# A nanobody against a NifX-family protein

The surface this nanobody covers is built around a helix near the target's C-terminus, with strands beside it and loops at its edges. Hydrophobic side chains lie there among charged ones. The target is a predicted Fe-Mo cluster-binding protein of the NifX family from an unclassified Butyrivibrio, and the sequence may represent one domain of it.

Target sequence: MKYQVALASYSGENIDLHFGRCVKFLIAEITDNANWEYVDEIDTGLACNGGCDHENIEAVAEKISHCKYALSARIGPGAARILLSKGIKALEIENEIDQAIEKLMIYDRARSDRAVVENT

Starting nanobody (VHH): EVQLVESGGGLVQPGGSLTLSCAASGFSIITYPLAWYRQAPGKKRELVAGINTEGAPLYMDSVKGRFTISRDNAKNSVYLQMNSLRAEDTAVYYCAAFQVRRYKVESYWGQGTLVTVSS

Here is the predicted structure of the unmutated complex.
Amino acid sequence: MKYQVALASYSGENIDLHFGRCVKFLIAEITDNANWEYVDEIDTGLACNGGCDHENIEAVAEKISHCKYALSARIGPGAARILLSKGIKALEIENEIDQAIEKLMIYDRARSDRAVVENT
Amino acid sequence: EVQLVESGGGLVQPGGSLTLSCAASGFSIITYPLAWYRQAPGKKRELVAGINTEGAPLYMDSVKGRFTISRDNAKNSVYLQMNSLRAEDTAVYYCAAFQVRRYKVESYWGQGTLVTVSS
């Protein structure tokens, strides 16, 4: 089963941005058998400029709401909660992008192999 | 103290086989996804294989069909069976375990075991 991941990266090589400082997210698509590729870039604007505004975080989350995960070097608990309310699981992981995605693939597989809640 | 200790590395000829072991102490592996990584000189560390808490494996294409990851929860250990070894498999191999607490990812790493594939 495939899913998409938003990546907070300035360099294009590392997960190196705080979620609130990311204005453009790289979008990766992960497919079966541990393969992935870049599929999009989404301009979101800042969620945080001097402070993290609930409405700005919601606006960013809406633009990436098709993603199952959002990876950033840092994210505050309030922003992570807002992302989760939009179906996006935030993960703090400061790695090269390919290594971060590999950890995510192992993580997501473990969760996928747990009992599936079929309602909701 | 949380520790992961790899063993079983060594020198092997192309086409040969090795079994790597990783013993965990200070925590139970039963609730942790586990992985083997490798790092060749001058290259970045790369994933080789992972295994979830239920025993479902994940392999990178470069090793699929040649390597087998397994876990033994009773021995608190993870293994990598390496067959049909090639020169490009030469690397230091690292055992890893991952835990996600809330949204923060924490990783534990072993010190590595050297595998050299050379005629």

Every structure and every change in binding described here is predicted, not measured. Residues are numbered sequentially along each chain, without an antibody numbering scheme.

At the start, the binder's CDR2 lies against target A34, M105, R109 and A110, while CDR3 reaches from the helix across the strand holding target L91 and E92. In the binder's framework, K44 forms a salt bridge with target E96, and L47 rests on target E102 and I106. Each candidate is made from the best design so far, the baseline, and is compared with it.

## CDR2 at the end of the target helix

Which way does affinity for the target move with N52L? Sharply downward, by prediction, so the starting design remains the baseline.

Binder N52 rests against target A110 in the loop after the helix. Leucine is similar in size but cannot form side-chain hydrogen bonds, which suggests that the polar amide matters. The candidate cannot be placed reliably on the target, so there are no new contacts to check that idea against.

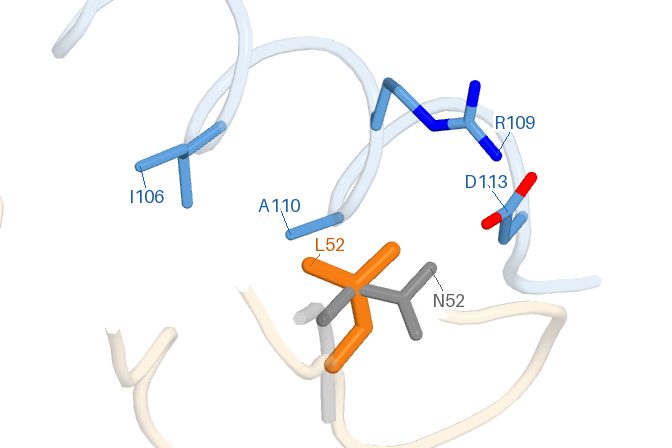
N52L is shown with the old side chain in gray, the new one in orange, and target I106, R109, A110 and D113 in blue. Dashes in these pictures mark polar contacts in a single prediction; the discussion ignores those that don't recur across predictions.

Does binding rise after N52I? No, it is predicted to fall, and asparagine stays.

Isoleucine lies against target R109 as well as A110. Binder G55 and A56 gain backbone hydrogen bonds to target D113 and R109, and target I106 trades its contact with binder F98 for one with binder P33. Added contacts do not guarantee a better design. Both hydrophobic replacements fare worse, so this position probably prefers a polar side chain.

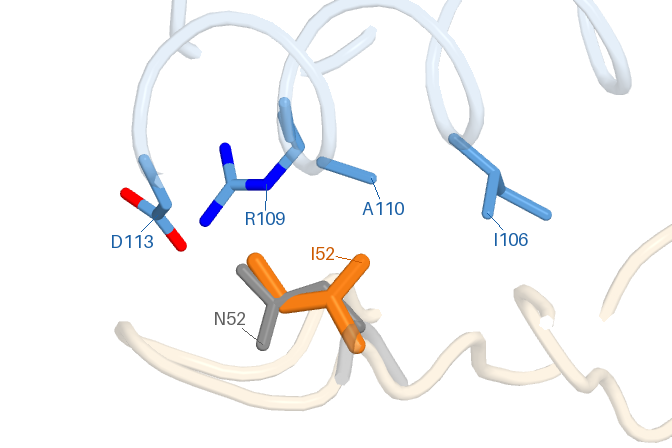
N52I is shown with target I106, R109, A110 and D113.

## The base of CDR3

Are Q99E and S107T together likely to harm binding? No, they are predicted to help, and both enter the baseline.

Binder position 99 has no lasting contact with the target as either glutamine or glutamate. At binder position 107, threonine keeps serine's hydrogen bond to target K103 and also packs against that lysine. Its extra methyl group plausibly suits the hydrocarbon part of the lysine side chain, but the mutations arrive together and neither can take the credit alone.

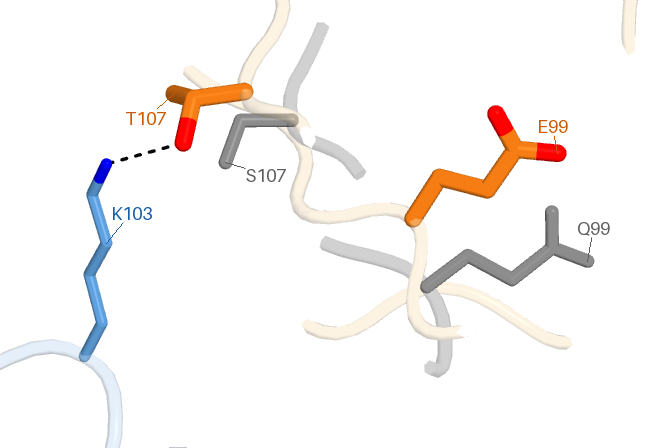
S107T and Q99E are shown with target K103.

## Along CDR2

Does G55N weaken or strengthen binding? It strengthens predicted binding and is carried forward.

Neither glycine nor asparagine holds a steady contact with the target here, so the contacts do not explain the gain. Asparagine tolerates some of the turn geometries that glycine favors and might steady the loop, but that is conjecture.

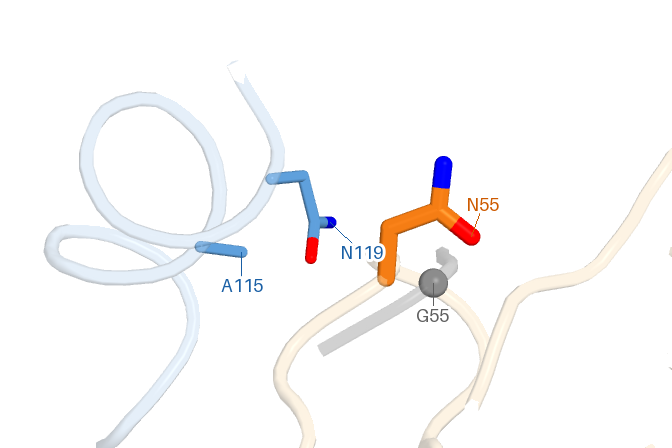
G55N is shown with target A115 and N119.

In which direction does L58T move the affinity? Downward, in the prediction, so leucine is retained.

In the baseline, binder L58 nestles against target A34, M105 and I106, a hydrophobic patch where strand meets helix. Threonine only grazes these residues and target R109. It is probably too short and too polar to cover the patch well.

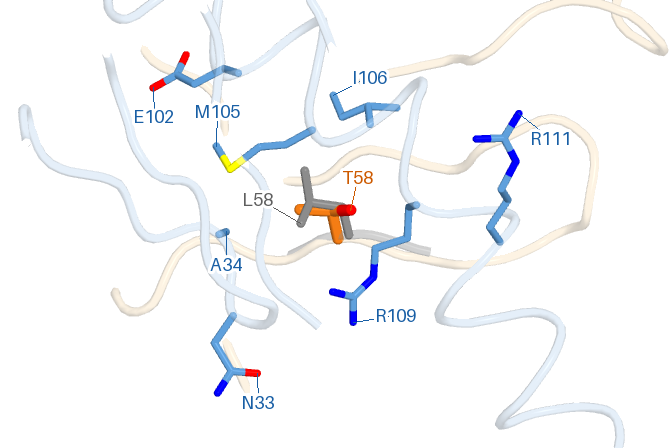
L58T is shown with target residues including A34, M105, I106 and R109.

Can we expect binding to rise after G50R? No, computed binding falls steeply, and the baseline stands.

Binder G50 just brushes target I106. Arginine presses against I106 and hydrogen-bonds to the backbone of target N33, but the whole binder shifts. Although new contacts form, including a hydrogen bond from binder Y37 to target E102, binder L47, L58 and P33 lose their packing on target I106, M105 and Y107, respectively. The likely reading is that glycine leaves room for the helix to sit close.

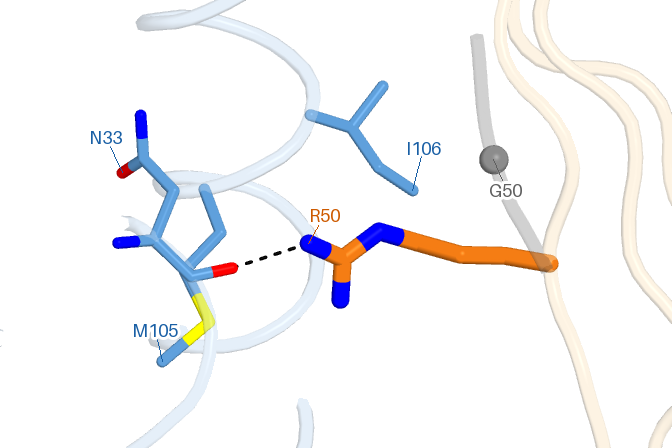
G50R is shown with target N33, M105 and I106.

Is I51F likely to be harmful? Yes, binding is predicted to suffer, and the mutation is set aside.

Either residue at binder position 51 only skims target I106, and elsewhere binder Y103 gains contact with target A90. Neither observation accounts for the loss. The larger ring may disturb the nanobody's own packing beneath CDR2.

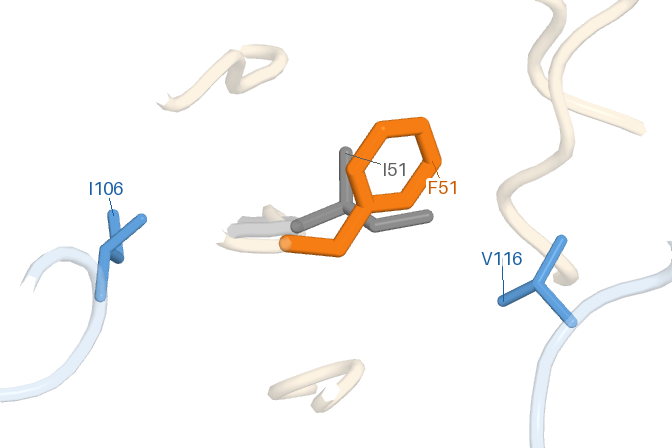
I51F is shown with target I106 and V116.

Does L58Q strengthen binding or weaken it? It greatly weakens modelled binding, so leucine stays.

Glutamine gives up the packing on target A34, M105 and I106, and instead hydrogen-bonds to the backbone of target N33 and leans on target R109. The binder shifts, with its N52 meeting target A110 and its P33 leaving target Y107. Taken with threonine, this suggests that the patch needs a hydrophobic partner and that a hydrogen bond is a poor substitute.

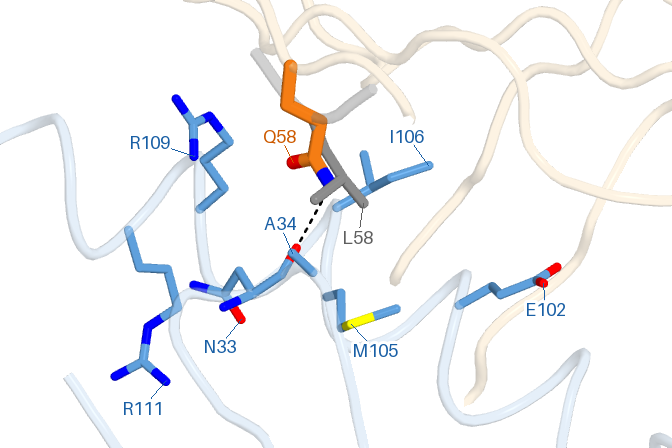
L58Q is shown with target residues including N33, A34, M105, I106 and R109.

Where does affinity go with P57T? Essentially nowhere, by prediction, and the baseline keeps proline.

Binder P57 makes a backbone hydrogen bond to target R111, whereas threonine makes one to target R109. Nearby, binder N52 gains packing and a hydrogen bond with target I106. Because position 57 engages the target through a backbone bond, its side chain may matter little.

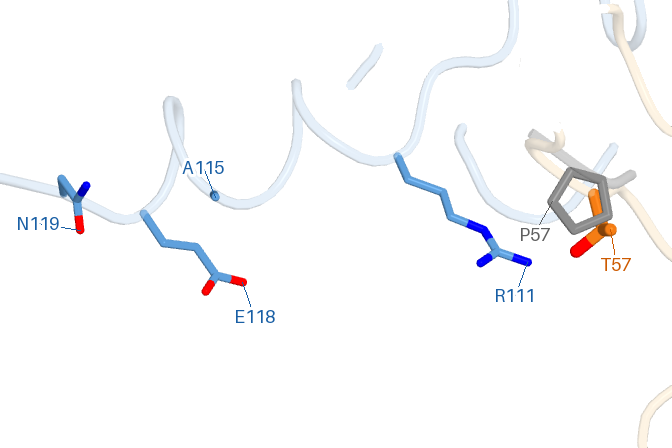
P57T is shown with target R111, A115, E118 and N119.

Does binding increase with G50A? No, it is predicted to drop a long way, and glycine is kept.

The added methyl group turns a glancing contact with target I106 into real packing, and the binder moves. Binder K44 gains packing on target E96, but binder P33 and L58 come away from target Y107 and M105, and binder V105 loses its backbone pairing with target E92. Alanine and arginine both displace the binder, so there seems to be no room here for a side chain.

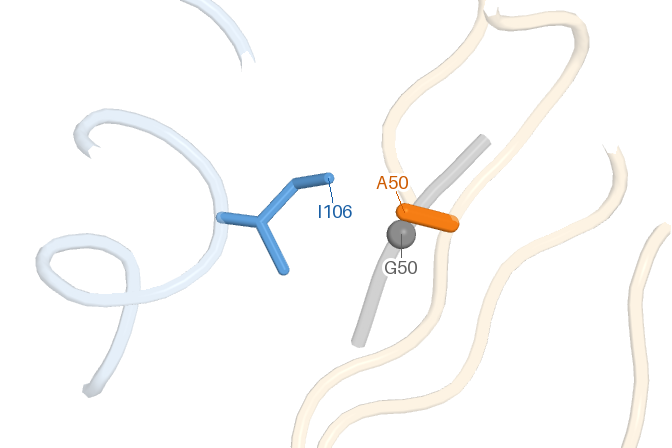
G50A is shown with target I106.

## CDR3 and CDR2 on either side of the helix

Should we expect Y103K to harm binding? Yes, the predicted harm is severe, and the baseline is unchanged.

Binder Y103, in CDR3, lies against target I75, P77, A80 and E92. It also hydrogen-bonds to the backbone of I75 and pairs its own backbone with that of E92. With lysine, no dependable bound arrangement emerges. A flexible, charged chain presumably cannot replace a broad ring and its hydroxyl in this largely nonpolar niche.

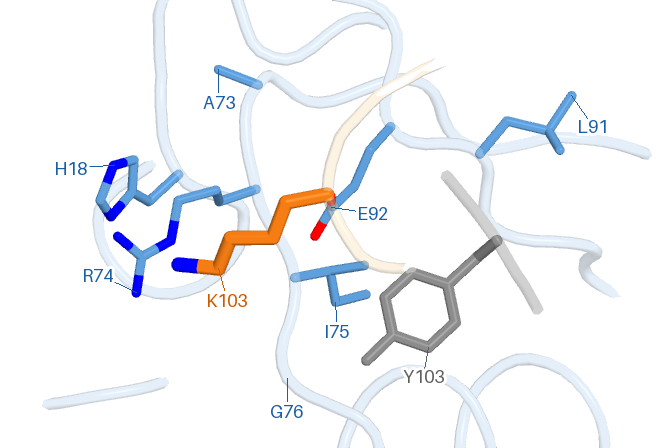
Y103K is laid onto the earlier design's pose, with target residues including R74, I75, G76, L91 and E92.

Do E54S and V100L together weaken or strengthen binding? They weaken it in the prediction, and neither is kept.

In the baseline, binder E54 in CDR2 forms a salt bridge with target R109 and both hydrogen-bonds to and rests on target S112. Serine merely brushes target A110. In CDR3, V100 sits against target Y107, while leucine makes only light contact with target L91 and Y107. Binder P33 also loses target Y107, and binder Y103 loses its packing on target I75 and E92. The lost charge pair, a poorer CDR3 fit or both could be responsible.

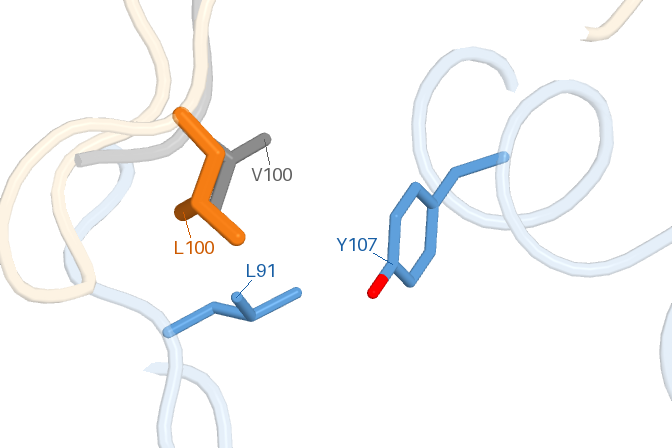
V100L is shown with target L91 and Y107.

Which way do E54D and P57K together move the affinity? Predicted affinity goes down, so the baseline holds.

Aspartate keeps the negative charge of binder E54 but is shorter. It loses the bonds to target R109 and S112 and only grazes R109 and A110. Lysine at binder position 57 loses the backbone hydrogen bond to target R111 and scarcely meets R109. Reduced reach may be the trouble, or a positive charge beside an arginine-rich loop, and this candidate cannot separate the two.

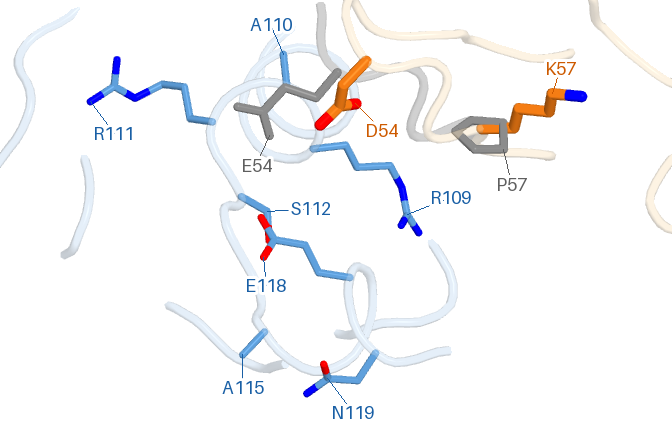
E54D and P57K are shown with target residues including R109, A110, R111 and S112.

## Around target Y107 and the loop beyond it

Is P33N likely to hurt binding? No, it is predicted to help greatly, and it joins the baseline.

This CDR1 position packs against target Y107 both before and after the mutation, so the contact changes lie elsewhere. Binder N52 gains packing on target I106 and a hydrogen bond to its backbone, binder Y103 reaches target A90, and binder V105 loses its backbone pairing with target E92. Removing proline's rigid ring may let the neighboring loops settle better. Similar gains appear with P57T and I51F without any benefit, however, so these contacts alone do not explain the result.

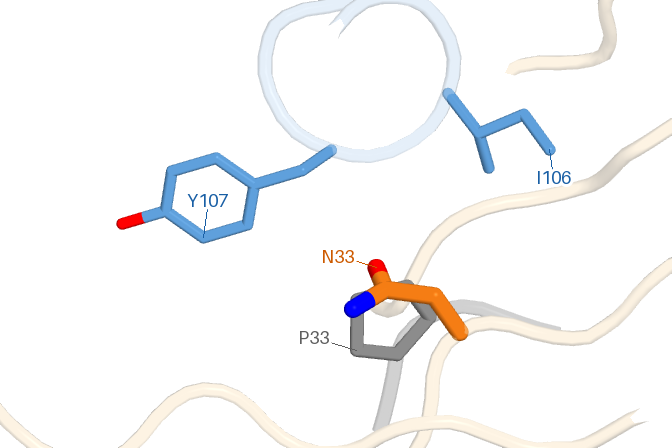
Binder P33N is shown with target I106 and Y107.

Does P57I weaken or strengthen binding? Neither, as computed binding is about steady, and proline remains.

In this baseline, binder P57 makes its backbone hydrogen bond to target R109, and isoleucine does the same. As with threonine, the result fits a position that depends more on its backbone than on its side chain.

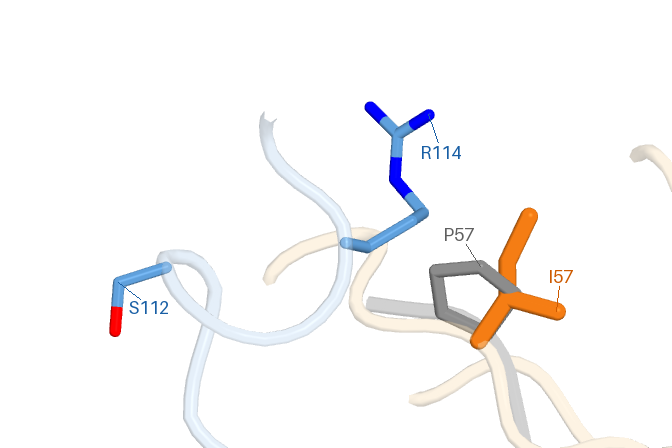
P57I is shown with target S112 and R114.

In which direction does affinity move with V100Y? Far downward, by prediction, so valine stays.

Binder V100 packs against target Y107. Tyrosine keeps that contact, adds target L91 and hydrogen-bonds to the backbone of target L104, while binder V105 regains its backbone pairing with target E92. Yet binder K104 loses its salt bridge to E92, and binder V105 and Y103 lose their packing on target L91 and A90. The large ring appears to make its contacts at the expense of the rest of CDR3.

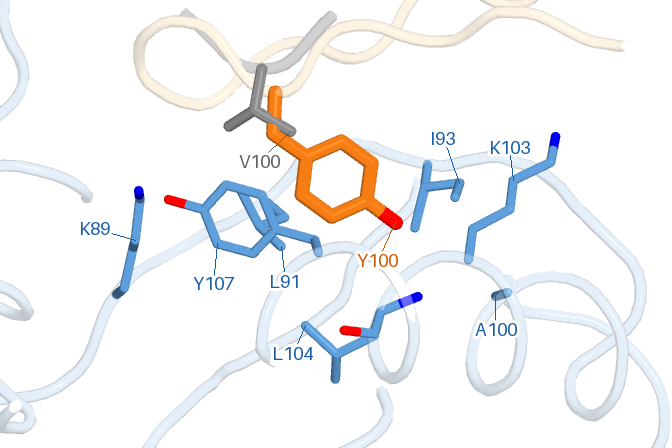
V100Y is shown with target residues including L91, I93, K103, L104 and Y107.

## The whole interface

The best design carries P33N, G55N, Q99E and S107T. It is predicted to bind far better than the start, and its interface is modelled with confidence.

Final sequence: EVQLVESGGGLVQPGGSLTLSCAASGFSIITYNLAWYRQAPGKKRELVAGINTENAPLYMDSVKGRFTISRDNAKNSVYLQMNSLRAEDTAVYYCAAFEVRRYKVETYWGQGTLVTVSS

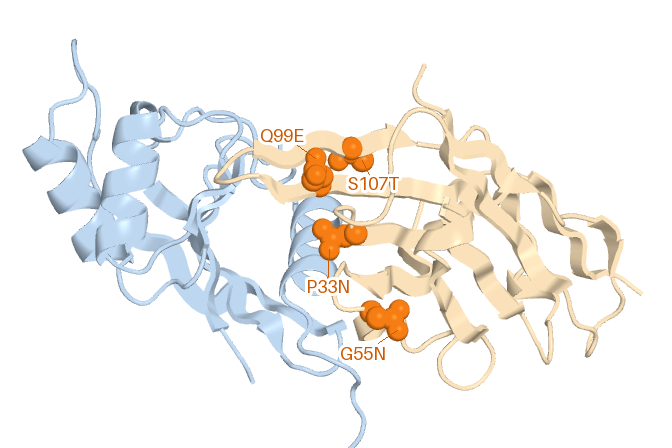
The final complex is shown with the target in pale blue, the binder in pale orange, and the side chains that differ from the start as orange spheres.

What, then, does this target want from a binder? Along the strand, the predictions favor a CDR3 with aromatic Y103 against target I75, P77 and A80, positive K104 paired with target E92, and hydrophobic V105 on target L91 and I93. Along the helix, they favor leucine at binder position 58 over target A34, M105 and I106, with binder L47 and F98 also covering I106. Target Y107 is met by the binder's compact V100 and its N33.

Around this core, the favored binder residues are polar. N52 bonds to the backbone of target I106 and R109, K44 pairs with target E96 and D98, and T107 meets target K103, although its benefit is seen only together with binder E99. Binder N55 helps for reasons the contacts do not reveal, and E54 is prudent to keep, though it is never tested alone. Position 57 accepts proline, threonine or isoleucine.

The predictions disfavor replacing the binder's G50, even with alanine. They also disfavor hydrophobic residues at 52, polar ones at 58, aromatic rings at 51 or 100, and lysine at 103. Several of these mutations make new contacts of their own and still fare worse, so a new contact has to be weighed against what the rest of the interface gives up.